# Tuning a helical minibinder against ribonuclease HII

A tyrosine on one helix of bacterial ribonuclease HII is the landmark of this site, offering a ring and a hydrogen-bonding group beside a stretch of isoleucines. The target enzyme cleaves RNA in RNA–DNA hybrids, and the binder is a 68-residue minibinder that meets it with two helices.

Target sequence: MPNFYYEADAGKKGFDLVGGVDEAGRGPLAGPVVAAAVILTEKKINSKIDDSKALSAVQRENAYKEITDFSVVGIGIIPETIIDSLNILQATLVAMENAVISCARKAAKIFLSGSAKKNLYFLVDGGNIGLKIPYGFRCIVSGDKKSRSIAAASIVAKVTRDRIMQIYDKVYPSYGFSRHKGYPTKEHIANLRRFGPVKIHRKTFYPVSELKCGIG

Starting binder: KKKRKKFKKKIKKLLFWLAFFFLAFMKYPDENDDDDDDDVKDQLSFFKRIAADFADQIDNFKEGDDDD

Here is the predicted structure of the unmutated complex.
């Protein structure tokens, strides 16, 4: 169960505000990668905050609404065309950087600190990934299972991306995006081969990339 | 110059995505025309959050290259 250990540790080092950072959507064949940065406030959140994969869809939605209502949230979204022009690792870093910057700007407005850069610290899910932000930060492997702030960020990123994919399911109803969220399930690959790729498919990802080469 | 070419391409792709997503969101609303005001508020809040943070994202790309 995630707790506040890393947040308290940052507080002992003089950081007034601590945020968590996580992403969703590195593996799918379609749609964006989404990152979230979340600064949990002093307000109680009644919903369970845990690793987003440990929650049911209803639990995630309930937690999402409470987090966005009572916390400072920044979201970064990098669409498939930019994923294709960069790569998934770099696209994920850009999404995280944008989420952090947006979160920090909102925090500065709310708290009127005047020295926001010194007062903010970010806990980032994962290993050393080359993140470049103008704030102190620490990467934590499996951080969504350890830090409540990272767990909250995992929920926001997952729900945001899932809702985007649900909208895309209405635009492209033949692929199952509301069910598989763009991941390479049997259903998705079968429909991809039957109907071909659409605009939101990541054209450099296997097997989407082979369909572009196979057209005769 | 190579960095500036990549910057313009990224901006175009982001603006195109925003327009596409906005049109998809507006064209395919909730199929139920019931009077659930909380669901309508939630969908609007979600879209407003994405639009605001996406605008910040575009500004981040511009700001990083101009003053240095």
């Amino acid at each position: 169960m995630p707790n506040f250990y890393y947040e308290a540790d940052a507080g002992k080092k003089g950081f007034d505000l601590v945020g968590g950072v996580d992403e969703a959507g590195r593996g799918p064949l379609a749609g964006p990668v989404v990152a979230a940065a979340v600064i949990l406030t002093e307000k109680k959140i009644n919903s369970k905050i845990d690793d987003s994969k440990a929650l049911s869809a209803v639990q995630r939605e309930n937690a999402y609404k409470e987090i966005t209502d009572f916390s400072v949230v920044g979201i970064g979204i990098i669409p498939e065309t930019i994923i294709d022009s960069l790569n998934i690792l770099q696209a994920t870093l850009v999404a995280m950087e944008n989420a952090v910057i947006s979160c920090a700007r909102k925090a500065a407005k709310i708290f009127l600190s005047g020295s926001a850069k010194k007062n903010l610290y970010f806990l980032v899910d994962g290993g050393n990934i080359g993140l470049k932000i103008p704030y102190g930060f620490r990467c934590i492997v499996s951080g969504d299972k350890k830090s409540r702030s990272i767990a909250a960020a995992s929920i926001v990123a997952k729900v945001t991306r899932d809702r985007i994919m649900q909208i895309y399911d209405k635009v492209y109803p033949s692929y199952g995006f509301s069910r598989h969220k763009g991941y390479p399930t049997k259903e998705h690959i079968a429909n991809l081969r039957r109907f071909g790729p659409v605009k939101i498919h990541r054209k450099t990802f296997y097997p989407v990339s082979e369909l572009k080469c196979g057209i005769g | 110059k190579k960095k500036r070419k990549k910057f313009k391409k990224k901006i175009k792709k982001l603006l195109f995505w925003l327009a596409f997503f906005f049109l998809a969101f507006m064209k395919y609303p909730d199929e139920n025309d019931d009077d659930d005001d909380d669901d309508v508020k939630d969908q609007l809040s979600f879209f407003k959050r994405i639009a605001a943070d996406f605008a910040d994202q575009i500004d981040n790309f511009k700001e990083g290259d101009d003053d240095d």

Every structure here is computed, and every gain, loss or unchanged result is likewise an estimate rather than a measurement. Mutations are always in the binder. Each mutant is built on and compared with the reference, meaning the best design so far.

## 1. R49->L and F54->W

With R49->L and F54->W, predicted affinity falls sharply. In the reference, binder R49 on helix 2 hydrogen-bonds to target Y64 and lies against T68 and I75, while binder F54 only grazes target I77. The mutant has no reliable placement on the target. Leucine cannot make that hydrogen bond and tryptophan may crowd the interface, but their effects cannot be separated.

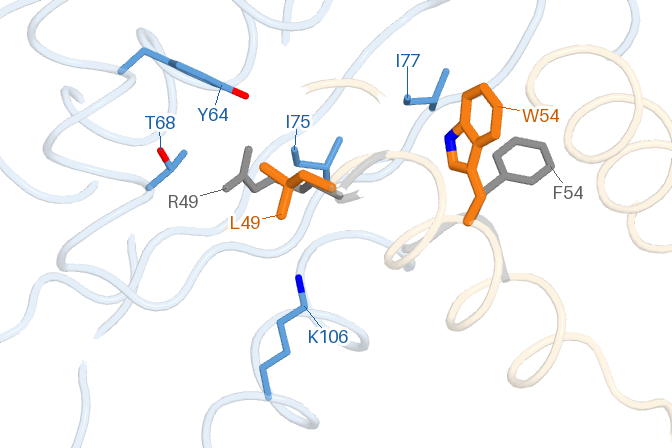
R49->L and F54->W near target Y64, T68, I75 and I77, with old side chains gray, new ones orange and target residues blue. Throughout, dashed lines are the polar contacts of just the one model drawn; the text goes by what most predictions agree on, which may be fewer bonds.

## 2. F21->K

The F21->K mutant is predicted to bind worse. Binder F21 on helix 1 covers target I164 and I167, whereas the lysine rests against V171 and the binder shifts. The likely cost is taking a hydrophobic partner away from those isoleucines and offering a charge instead.

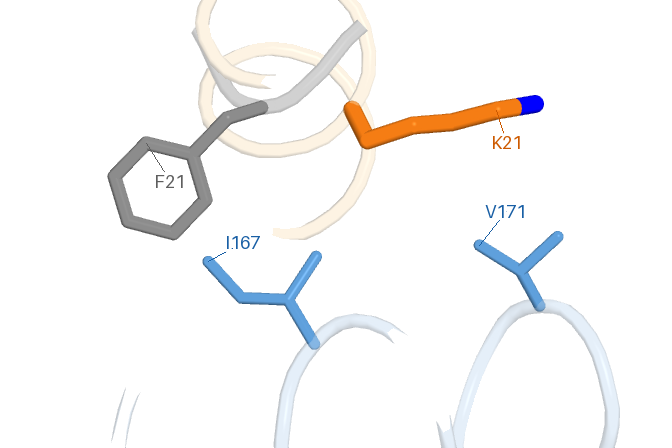
F21->K with target I167 and V171, the old binder overlaid on the new pose.

## 3. D42->Y and N60->M

Combining D42->Y and N60->M puts the design far behind in the prediction. On helix 2, D42 forms a salt bridge with target R163, and N60 hydrogen-bonds to target N98 and R105. No dependable pose emerges for the mutant. Losing polar interactions at both ends of the helix is a plausible cause.

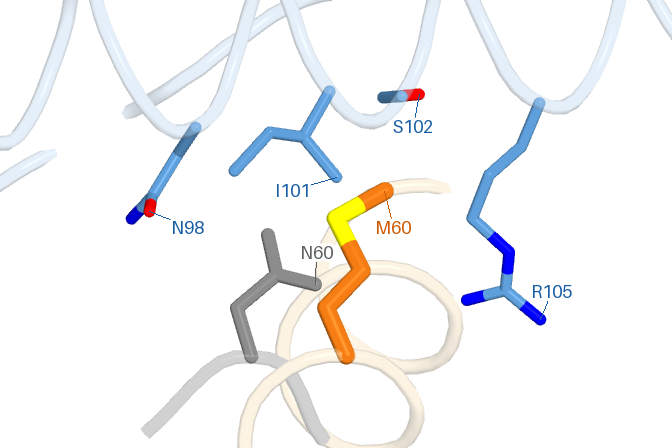
N60->M among target N98, I101, S102 and R105.

## 4. K13->R and F21->A

Predicted affinity falls with K13->R and F21->A. Binder K13 leans on target T81 and I82, but the arginine finds no lasting partner. Alanine at 21 merely brushes target I167 and V171, the pose moves, and binder W17 loses target I77 and P79. Alanine is probably too small for this hydrophobic patch, although K13->R may contribute.

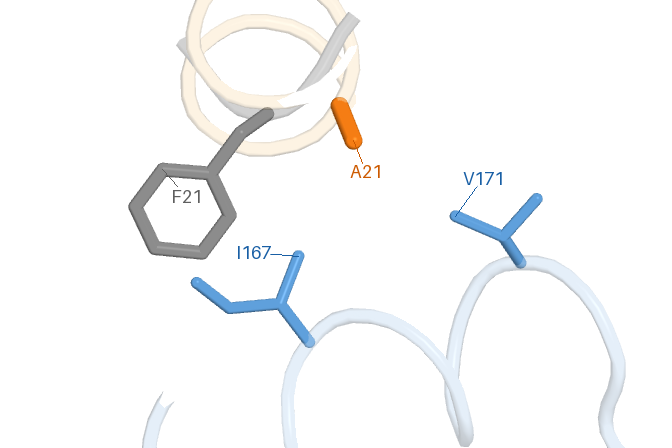
F21->A with target I167 and V171, the old binder superimposed on the new pose.

## 5. W17->I

On its own, W17->I is predicted to bind much worse. This helix 1 tryptophan spans target I77, P79 and I164 and hydrogen-bonds to Y168, the landmark tyrosine. With isoleucine, the binder cannot be placed with confidence. Hydrophobicity alone seems insufficient here, since isoleucine has neither the broad ring nor the NH donor.

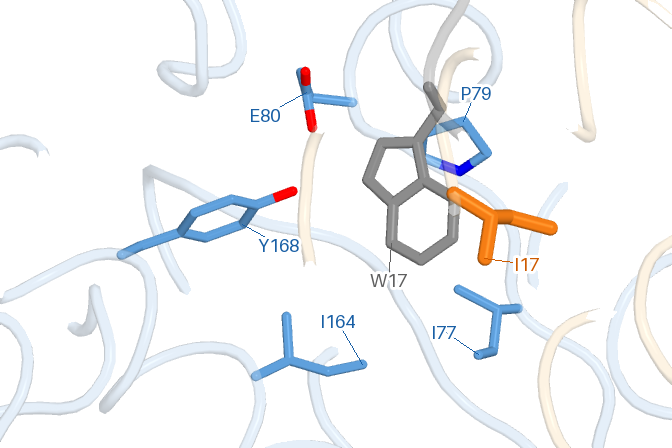
W17->I near target I77, P79, I164 and Y168, with the mutant laid onto the reference pose.

## 6. F20->Y and D42->E

The mutant carrying F20->Y and D42->E comes out behind in the prediction. Binder F20 touches target Y168, Y172 and K199, while the tyrosine makes no stable contact in a shifted pose. Binder E42 keeps the salt bridge to target R163 and also reaches K65. Both mutations are chemically conservative, and either could be behind the shift.

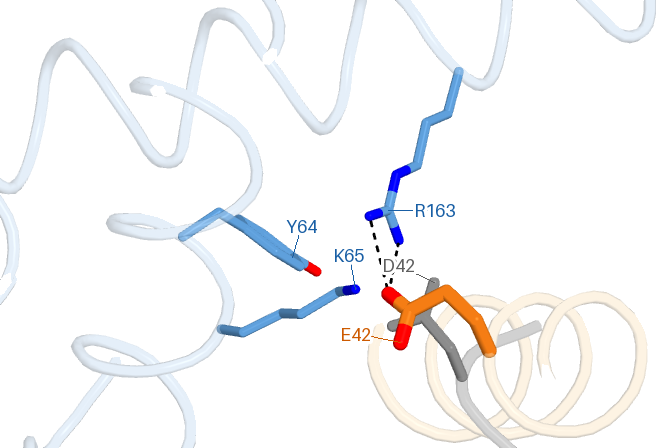
D42->E beside target Y64, K65 and R163.

## 7. D42->E and R49->P

Pairing D42->E with R49->P makes predicted affinity fall steeply. There is no trustworthy pose from which to read new contacts. Proline removes the side chain that reaches target Y64, T68 and I75, and it lacks the backbone NH that a helix relies on, so it may distort helix 2.

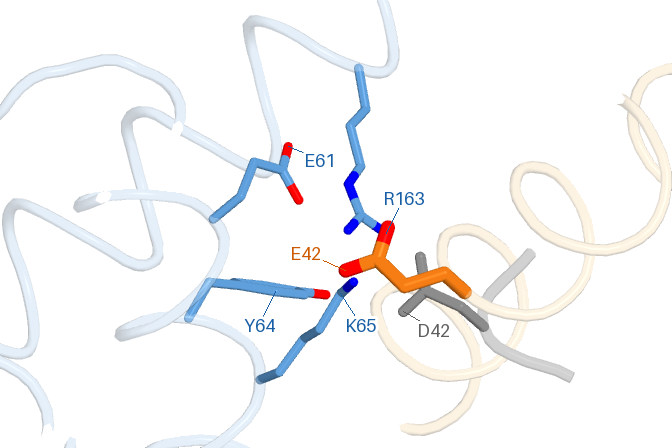
D42->E near target E61, Y64, K65 and R163, with the mutant overlaid on the reference pose.

## 8. D42->E and R49->G

With D42->E and R49->G, the design is predicted to bind far worse. Its placement is again uncertain. Glycine gives up the arginine's contacts and tends to loosen a helix. Every mutant that replaces binder R49 fares badly, which suggests that it matters, though each carries a second mutation.

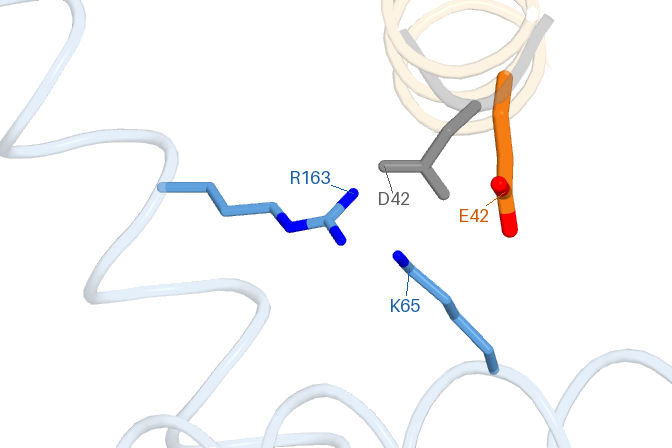
D42->E with target K65 and R163, the mutant placed on the reference pose.

## 9. D42->Y and F46->R

D42->Y together with F46->R lands far behind in the prediction. Binder F46 on helix 2 rests against target T160 and R163, the same arginine that pairs with binder D42. The mutant settles into no convincing pose. Removing a negative charge and adding a positive one beside target R163 could turn attraction into repulsion.

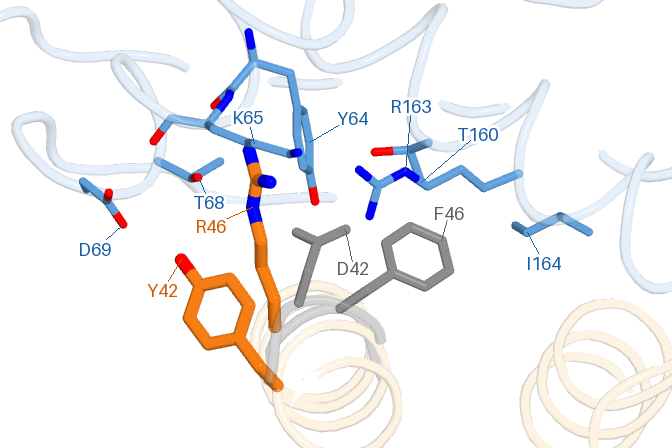
F46->R and D42->Y near target Y64, K65, T160 and R163, with the mutant superimposed on the reference pose.

## 10. D42->Q and I50->G

A large fall in predicted affinity follows D42->Q and I50->G. Neutral glutamine cannot form the salt bridge to target R163, and glycine removes the helix 2 side chain that sits on target I77. Either loss, or a less stable helix, might explain why no reliable pose is found. The starting design is still the reference.

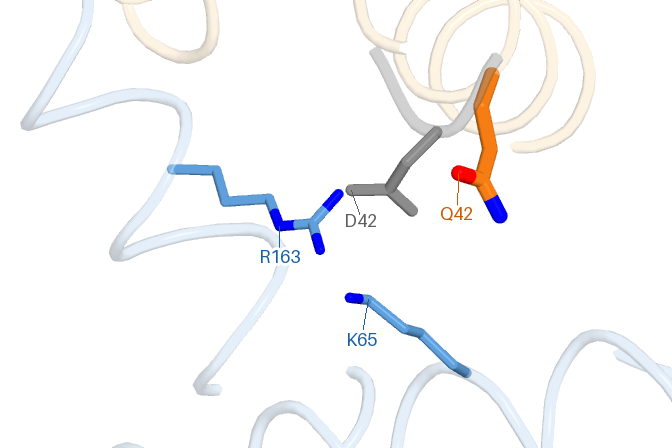
D42->Q beside target K65 and R163, with the mutant laid onto the reference pose.

## 11. F16->W and F61->W

The mutant with F16->W and F61->W is predicted to bind better. Binder F61 on helix 2 touches target V94, and the larger tryptophan reaches I78 as well. On helix 1, position 16 gives up target K199 and gains no regular partner. Binder N60 also loses its hydrogen bond to target N98.

Wider hydrophobic coverage at 61 is a reasonable explanation, but neither mutation is tested alone. Both go forward in the new reference.

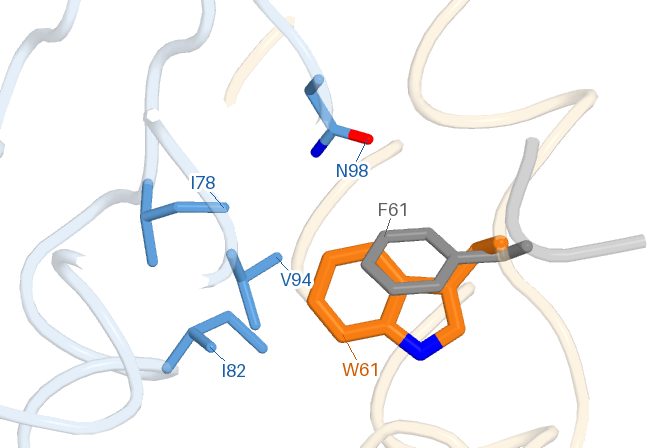
F61->W with target I78, I82, V94 and N98.

## 12. N60->Y

Predicted affinity rises with N60->Y, and this mutant becomes the reference. The asparagine hydrogen-bonds to target R105, whereas the tyrosine bonds to E97 and lies along E97 and I101. A ring tipped with a hydroxyl seems well suited to this partly greasy, partly charged surface.

Elsewhere, binder F7 gains target I78, I82 and V94, while binder W61 leaves V94 and binder Q57 loses its hydrogen bond to the target I77 backbone. Some of the benefit may therefore come from repacking.

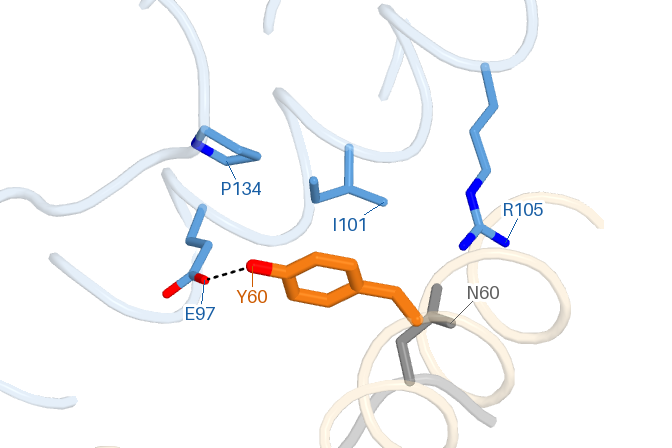
N60->Y with target E97, I101, R105 and P134.

## 13. F20->H and F21->L

F20->H plus F21->L comes out ahead in the prediction, and both are carried forward. Binder L21 keeps target I164 and I167 and adds Y168, while H20 drops the phenylalanine's contacts with target Y168 and K199. Binder F47 now meets target I167, and binder K3 hydrogen-bonds to the target L86 backbone.

Taken with the lysine and alanine mutants, this suggests that position 21 needs hydrophobic bulk but not necessarily a ring. Contact from position 20 looks dispensable in this background. The gain itself cannot be assigned to either mutation.

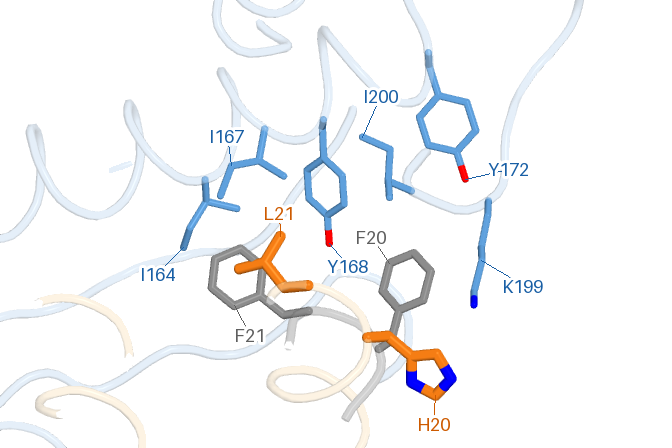
F21->L and F20->H near target I164, I167, Y168, Y172 and K199.

## 14. K27->I

K27->I leaves predicted affinity about where it was. Neither side chain at this helix 1 position keeps in contact with the target, which fits a neutral result. Some salt bridges rearrange elsewhere, around target R105 and K170, with no evident net benefit. The reference keeps K27.

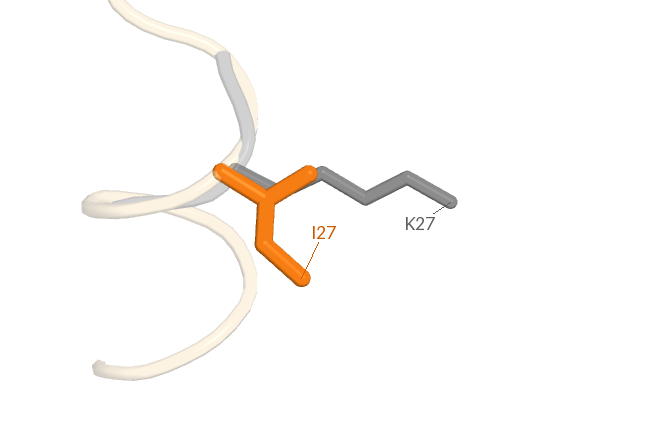
K27->I, with no target residue close enough to draw.

## 15. D53->E

The D53->E mutant is predicted to bind much worse, so the reference stands. Binder D53 on helix 2 hydrogen-bonds to the target I75 backbone, engages S102 and forms a salt bridge with K106. Glutamate retains all these partners, so the local contacts do not explain the drop.

Farther away, binder K3 loses target L86 and Q90, and binder R4 loses its salt bridge to target E97. Accommodating the longer side chain may slightly alter how the whole binder sits.

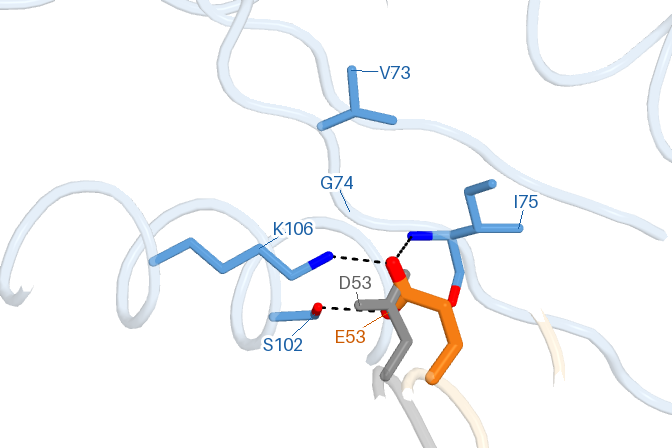
D53->E among target V73, G74, I75, S102 and K106.

## The final design and what the target wants

The best design is mutant 13, which carries F16->W, F20->H, F21->L, N60->Y and F61->W. It is predicted to bind far better than the start, with a confidently modelled interface.

Final binder: KKKRKKFKKKIKKLLWWLAHLFLAFMKYPDENDDDDDDDVKDQLSFFKRIAADFADQIDYWKEGDDDD

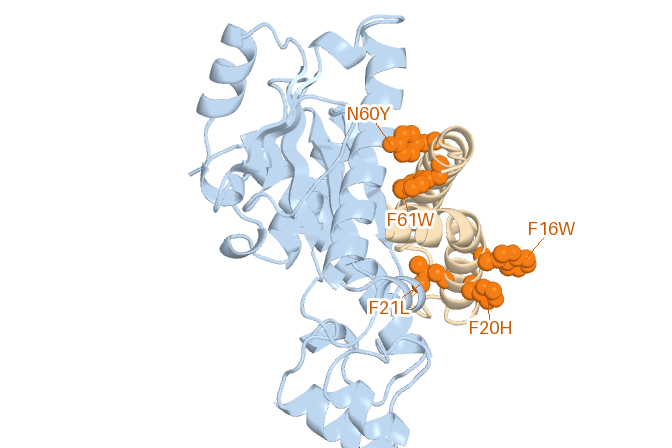
The final complex, with the target pale blue, the binder pale orange and side chains that differ from the start as orange spheres.

On helix 1, the predictions favor tryptophan at 17, bridging target I77, P79 and I164 while bonding to Y168. They also favor a substantial hydrophobic residue such as leucine at 21, over target I164 and I167. Binder positions 16, 20 and 27 appear to need no direct contact.

On helix 2, the clearest preferences are aspartate at 53, facing target I75 and K106, and tyrosine at 60, facing target E97 and I101. Evidence from paired mutations also supports tryptophan at 61 and keeping binder D42 and F46 around target R163, binder R49 near target T68, and binder I50 on target I77.

The predictions disfavor a charged or tiny residue at 21, proline or glycine within helix 2, and a positive charge at 46. Even mild-looking swaps deserve caution at 17 and 53, where the exact shape and reach of the side chain seem to matter.